Target, an XRE-family helix-turn-helix transcriptional regulator from an unclassified Butyrivibrio (possibly one domain of it): MNITEEIGNRVRFYRKEKNLSQEELALQSDLHPSYIGQLERGVKTPSVNTIYKITKTLDISMSDFMKNIETIDTAEDSYAMKSYLLIEQETAHDQRAIFEIVEKILSMRPKKPNQ

Starting design, a 66-residue minibinder: MSAEERKRAIAEIREDLIIAIQFLQALLRSPDADPEDVRESIESLPEFRRSNRRRIRELRREAAAQ

Modelled complex:
Amino acid sequence: MNITEEIGNRVRFYRKEKNLSQEELALQSDLHPSYIGQLERGVKTPSVNTIYKITKTLDISMSDFMKNIETIDTAEDSYAMKSYLLIEQETAHDQRAIFEIVEKILSMRPKKPNQ
Amino acid sequence: MSAEERKRAIAEIREDLIIAIQFLQALLRSPDADPEDVRESIESLPEFRRSNRRRIRELRREAAAQ
């Protein structure tokens, strides 16, 4: 099952758990009802903002909504991702300083990139 | 809102950004994702991030007012 189909199945599951029609979910999320149907059938891939709107209406966090989606889970627990998120919080000036430090550290290592 | 509820809300906002980026990574690897949908998601990430940071600032300002 691809990520688009998995997201659609999750929208349908949590919508029914909240006893909402597709129309009710769409209106409460500021989306068109036909769009919700397309999402649930796996015809459209939602944007980050669309997922956020839907999860707010369903009263569930994006993290819980995405939990156990295999293709997303395989991107978890990466120190590359953790480093990105730490650096992303900083100013552009500090991001450059951090980048230069990392670059220097990497240039000083023996060439064995799988460490 | 209580101090504990505010702390959890801030943590959840930060987790939303993490999961949004992980979702984009999964879309970029998916052969079945519509390229236009992927582009739209990538282009929306900066505003999503700014909105999340604004919400965190508002929650912290409310704490200072109490």

The site combined a hydrophobic surface (target I3, I7, V48, I51, Y52, M62 and M66), loops around target T45 and I72, and a helix bearing target M81, Y84, L85 and E88. The binder met it with two helices and their connecting loop. All structures and outcomes here were computed, and none was verified by experiment.

Trial 1 combined A20→R, I21→W and F48→L. Binder A20 had rested on target V48, I21 on target M81 and Y84, and F48 on target V48, Y52 and M62. Predicted affinity fell sharply. No reliable bound structure emerged, so the new contacts were unknown. Crowding by arginine or tryptophan and loss of the phenyl ring were all plausible causes.

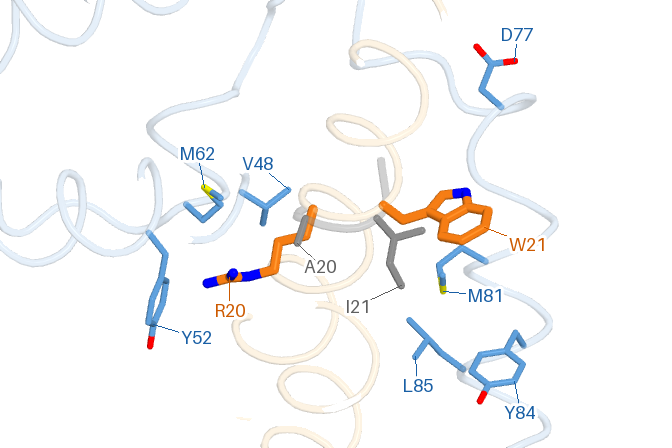
A20→R and I21→W near target V48, M81 and Y84, with old side chains gray, new ones orange and target residues blue. Only one of the repeated predictions is pictured each time, with dashes for its possible hydrogen bonds; the description keeps to bonds found in a majority of the models.

Trial 2 made I19→L, I21→M and A26→G in the first helix, where the old residues touched target M62 and M66, M81 and Y84, and I72, respectively. The variant was predicted to bind worse. L19 kept its partners and added target S63, but M21 lost target M81 and G26 left target I72. Thinner packing, or glycine's tendency to destabilize helices, may have been responsible.

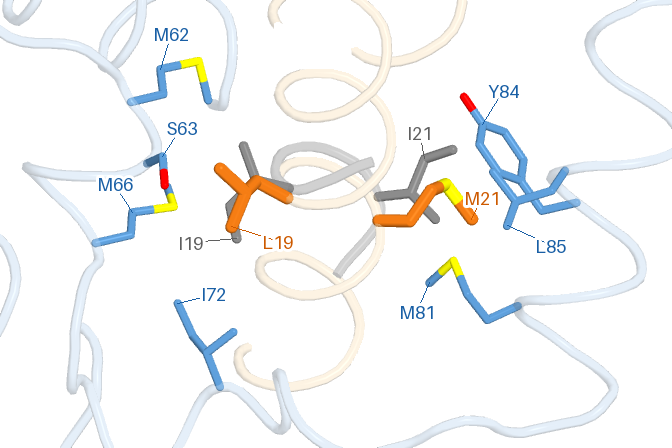
I19→L and I21→M beside target M62, M66, M81 and Y84.

In trial 3, R49→Y replaced a second-helix arginine that formed a salt bridge with target E88. This was predicted to impair binding. The tyrosine found no lasting partner, and binder D37 lost its salt bridge to target K44. Although binder R14 took up target E88, that apparently did not compensate.

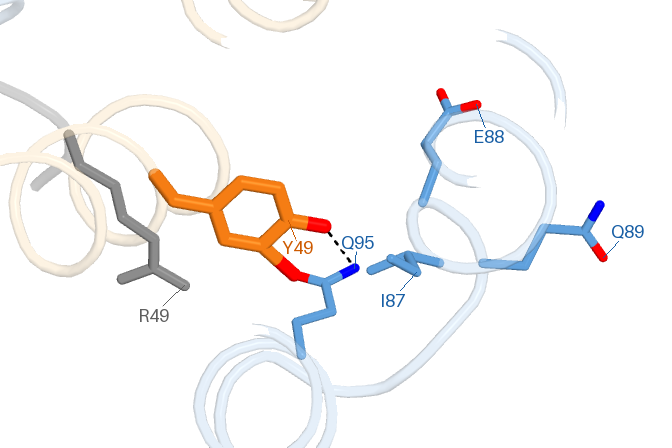
R49→Y near target E88 and Q89.

Trial 4 tested Q22→N, D32→N and R49→Q. Binder Q22 had grazed target I72, A75 and M81, loop residue D32 had hydrogen-bonded to target N2, and R49 had paired with target E88. Predicted affinity dropped. N22 gained a hydrogen bond to the backbone of target D73, but N32 only brushed target N2 and Q49 made no salt bridge. As in trial 3, losing the charge at position 49 was a possible cause, though here it was not isolated.

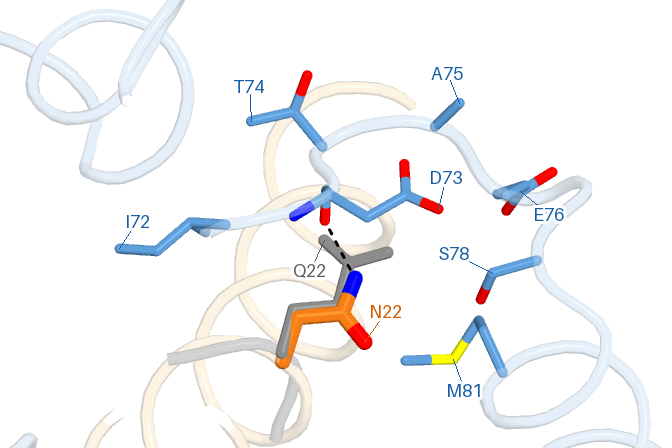
Q22→N beside target I72, D73 and A75.

Trial 5 made one mutation, S41→N, where the second helix lay against target S47. It was predicted to improve binding. N41 kept that contact and added hydrogen bonds to the backbone of target P46 and V48. Asparagine is longer than serine and its amide can both donate and accept, which probably let it reach the main chain. This became the working design.

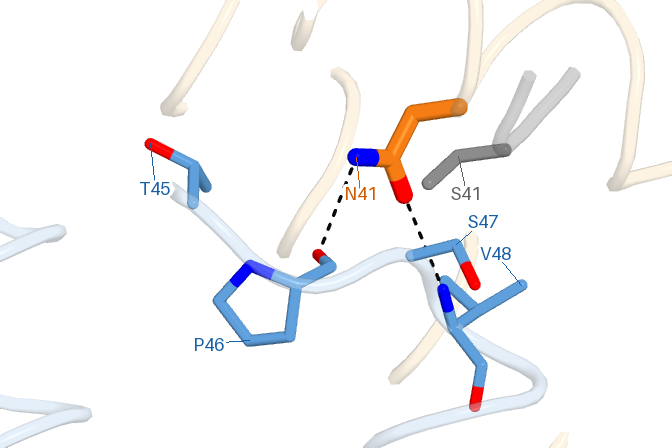
S41→N alongside target P46, S47 and V48.

Trial 6 brought together I18→V, Q22→G and D32→S. In the working design, I18 touched target L85, Q22 touched target A75, and D32 grazed target N2. Predicted affinity was essentially unchanged. V18 contacted target T74, M81 and L85, G22 made only glancing contacts, and S32 hydrogen-bonded to target N2. Either each mutation was tolerated or their effects cancelled, and none was kept.

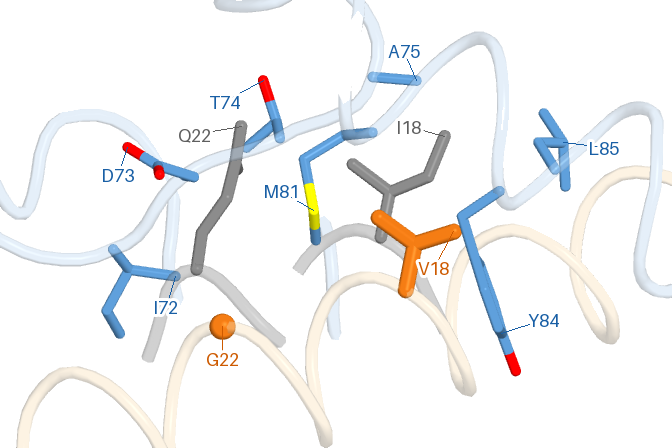
I18→V and Q22→G near target T74, A75, M81 and L85.

In trial 7, F48→Y added a hydroxyl to the ring that sat against target V48, N49, Y52 and M62. The design was predicted to bind worse. Y48 kept the hydrophobic partners but lost target N49, and binder R55 lost its hydrogen bond to target Y52. The hydroxyl gained no bond to the target, suggesting that this spot suited a plain nonpolar ring.

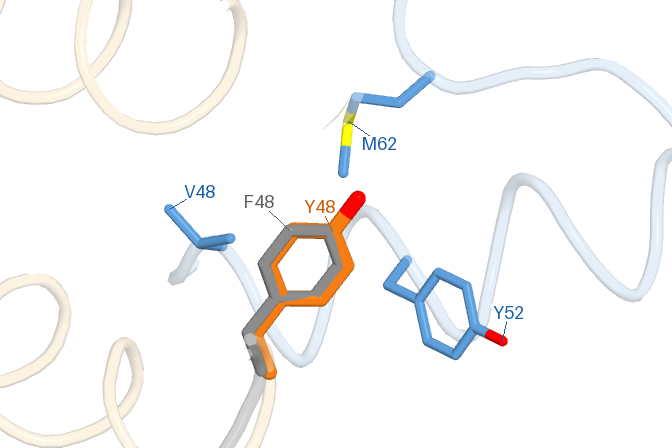
F48→Y among target V48, Y52 and M62, with the old binder laid onto the new pose.

Trial 8 introduced L27→M, R29→F and R53→Q. Binder L27 had leaned on target T45, R29 had skimmed target A75, and R53 had hydrogen-bonded to the backbone of target E88. Predicted affinity fell steeply. M27 still touched target T45 and Q53 still bonded to target E88, while F29 had no steady partner and binder F48 lost target M62. Removing positive charge near an acidic stretch may have hurt, but the contacts did not clearly explain so large a fall.

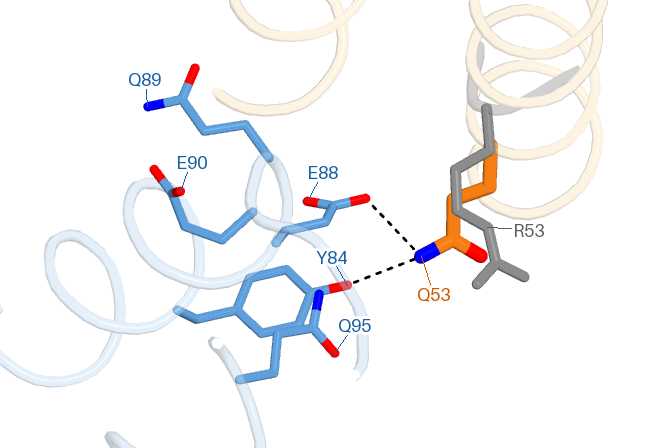
R53→Q near target Y84, E88 and Q89.

Trial 9 changed the first helix with I13→A, E15→K and I18→V. I13 had no regular target contact, E15 grazed target S63, and I18 touched target L85. The variant was predicted to bind better. A13 stayed clear of the target, K15 formed a salt bridge with target E76 and lay against target M81, and V18 settled on target M81 and Y84. Binder R14 also engaged target L85 and E88. Better charge matching was a likely contributor, although no mutation could be credited alone. All three entered the working design.

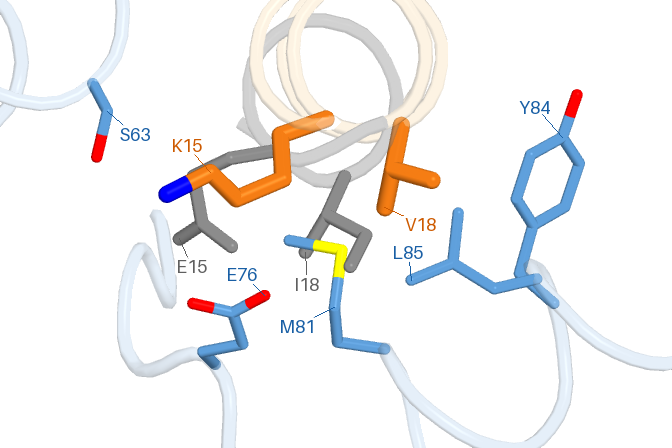
E15→K and I18→V beside target E76, M81, Y84 and L85.

Trial 10 tried E12→Q, R53→F and A63→L. Binder E12 had touched target S61, R53 now formed a salt bridge with target E88, and A63 was away from the interface. Together they were predicted to impair binding severely. Q12 hydrogen-bonded to target S61 and S63, and L63 made no steady contact. F53 only skimmed target Y84 and E88, while binder R14 left target L85. A weakened hold on that target helix probably outweighed the new bonds.

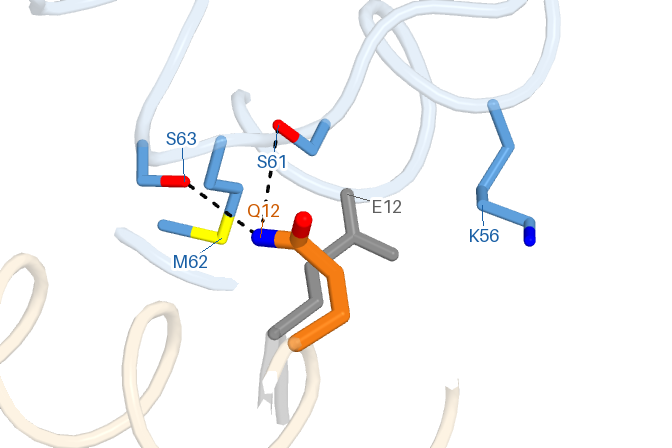
E12→Q near target S61 and S63.

Trial 11 comprised F23→Y, F48→Y and R53→F. Binder F23 had nestled among target I3, I7, I51, M66 and I72, F48 had covered target V48, N49, Y52 and M62, and R53 had paired with target E88. The variant was predicted to bind much worse. Y23 kept its neighbors and hydrogen-bonded to the backbone of target P46, but Y48 lost target N49 and M62, and both binder salt bridges to target E88 vanished. Since F48→Y had been unfavorable alone, the effect of Y23 remained uncertain.

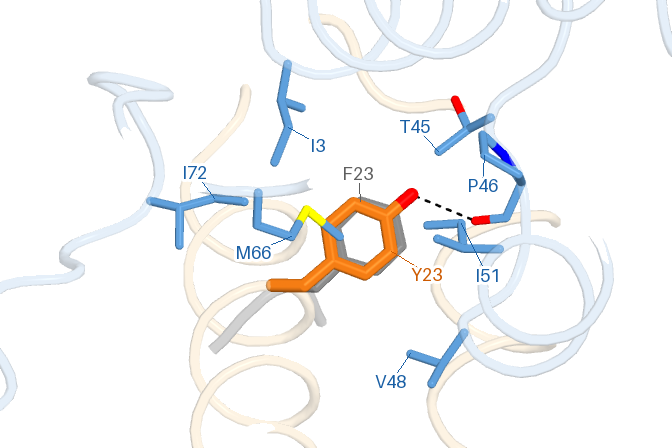
F23→Y among target I3, P46, I51, M66 and I72.

Trial 12 applied D16→W, Q22→A and D32→Y. Binder D16 had touched target M62, while Q22 and D32 had hydrogen-bonded to the target's D73 backbone and N2, respectively. Predicted affinity dropped markedly. W16 reached target Y52 as well as M62, but both hydrogen bonds disappeared and binder R14 lost target L85. Q22 had been dispensable in trial 6, on an earlier background, so the bulky aromatics were also suspects.

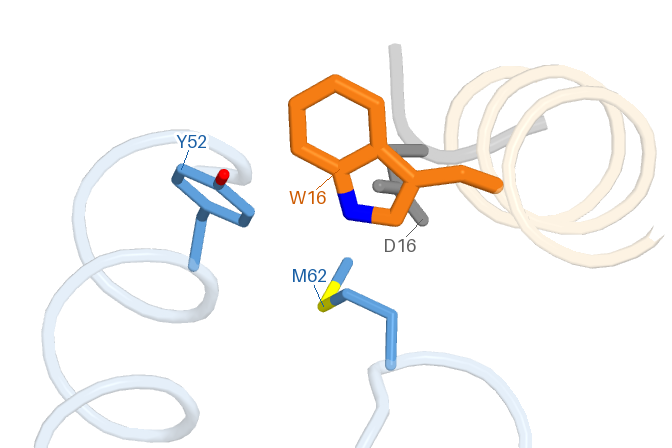
D16→W beside target Y52 and M62.

In trial 13, L28→Q altered a first-helix residue with no stable target contact. Predicted binding held about level. Q28 also stayed off the target, which presumably explained the tolerance, and binder K15 slipped from target M81 at no evident cost. The mutation was not retained.

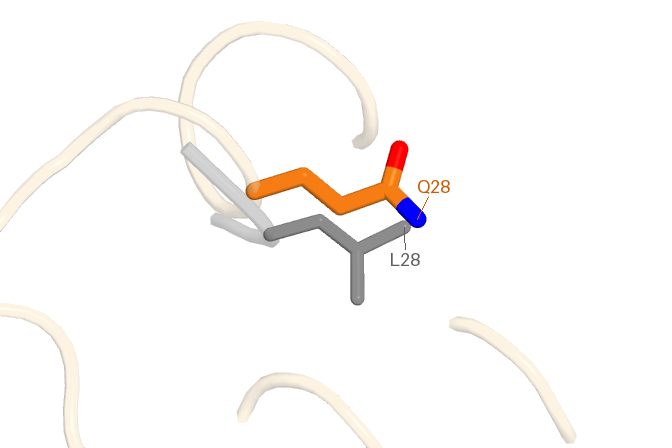
L28→Q, with no target residue close enough to be drawn.

Trial 14 made L27→S, F48→A and R60→N. Binder L27 had rested on target T45, F48 on target V48, N49, Y52 and M62, and R60 had barely reached target Q89. These mutations were predicted to impair binding greatly. The complex could not be modelled with confidence. Stripping out the ring at position 48 was a likely cause, consistent with the other substitutions there, but L27→S also removed nonpolar surface.

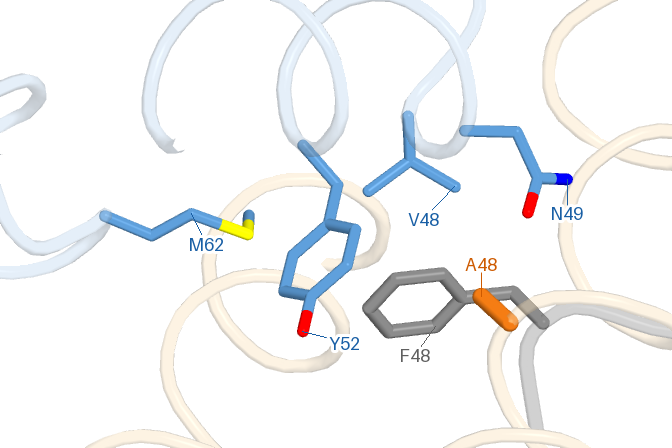
F48→A near target V48, N49, Y52 and M62, with the variant laid onto the earlier design's pose.

Trial 15 tested D32→S alone, at the loop position that hydrogen-bonded to target N2. Predicted affinity neither rose nor fell appreciably. Serine preserved both the bond and the packing, suggesting that a small polar group sufficed without a negative charge. The working design kept D32.

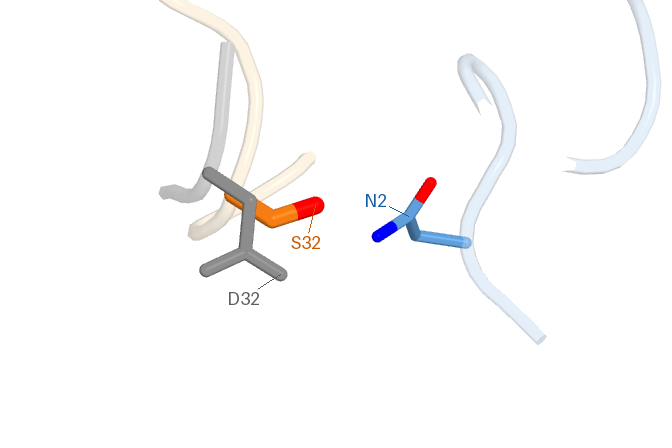
D32→S next to target N2.

Trial 16 combined E12→Q, I19→A and D37→T. Binder E12 had touched target S61, I19 had lain against target M62, S63 and M66, and D37 had hydrogen-bonded to the backbone of target T45. The design was predicted to bind far worse. Q12 again bonded to target S61 and S63, but T37 lost the backbone bond and binder R14 lost target L85 and E88. A19 kept the same neighbors, though its lone methyl probably filled the space poorly.

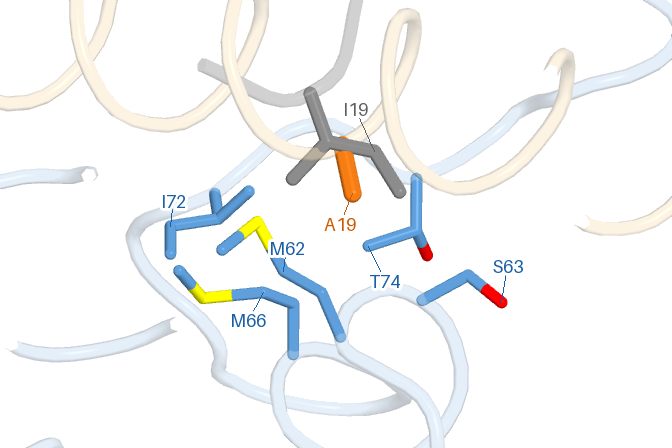
I19→A beside target M62, S63 and M66.

The best design overall came from trial 9. It carried I13→A, E15→K, I18→V and S41→N, had a confidently modelled interface, and was predicted to bind better than the starting design.

Final sequence: MSAEERKRAIAEARKDLVIAIQFLQALLRSPDADPEDVRENIESLPEFRRSNRRRIRELRREAAAQ

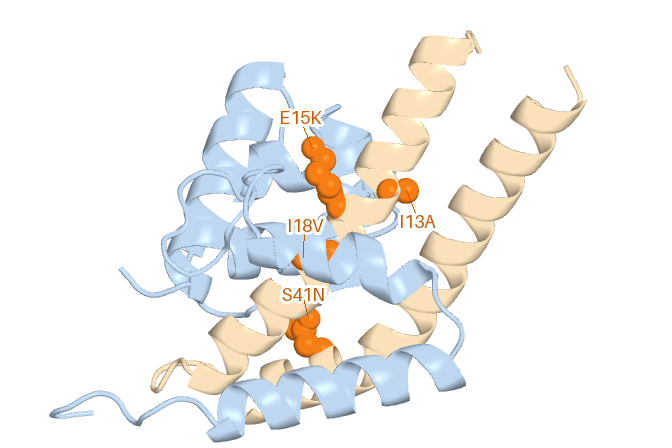
The whole final complex, with the target pale blue, the binder pale orange and side chains that differ from the start as orange spheres.

For this target, the predictions favored a hydrophobic center ringed by polar contacts. Binder I19 and F23 covered the surface around target M66, V18 and I21 met target Y84, and F48 lay on target V48, Y52 and M62. Among these, position 48 gave the clearest preference, for phenylalanine over tyrosine. At the edge, the best-supported gain was asparagine at binder position 41, bonding to the target backbone near D37's own bond to target T45. Positive side chains appeared to suit the target's acidic residues, with binder K15 facing E76 and binder R14 and R53 facing E88. Binder position 28 tolerated glutamine, and position 32 tolerated serine.

The predictions argued against replacing binder F48 or removing arginines near target E88. On evidence from combined mutations only, they also discouraged shrinking binder I19 or L27 and adding bulk at binder positions 16, 20 and 21. New hydrogen bonds were no guarantee of higher predicted affinity when established contacts were lost elsewhere.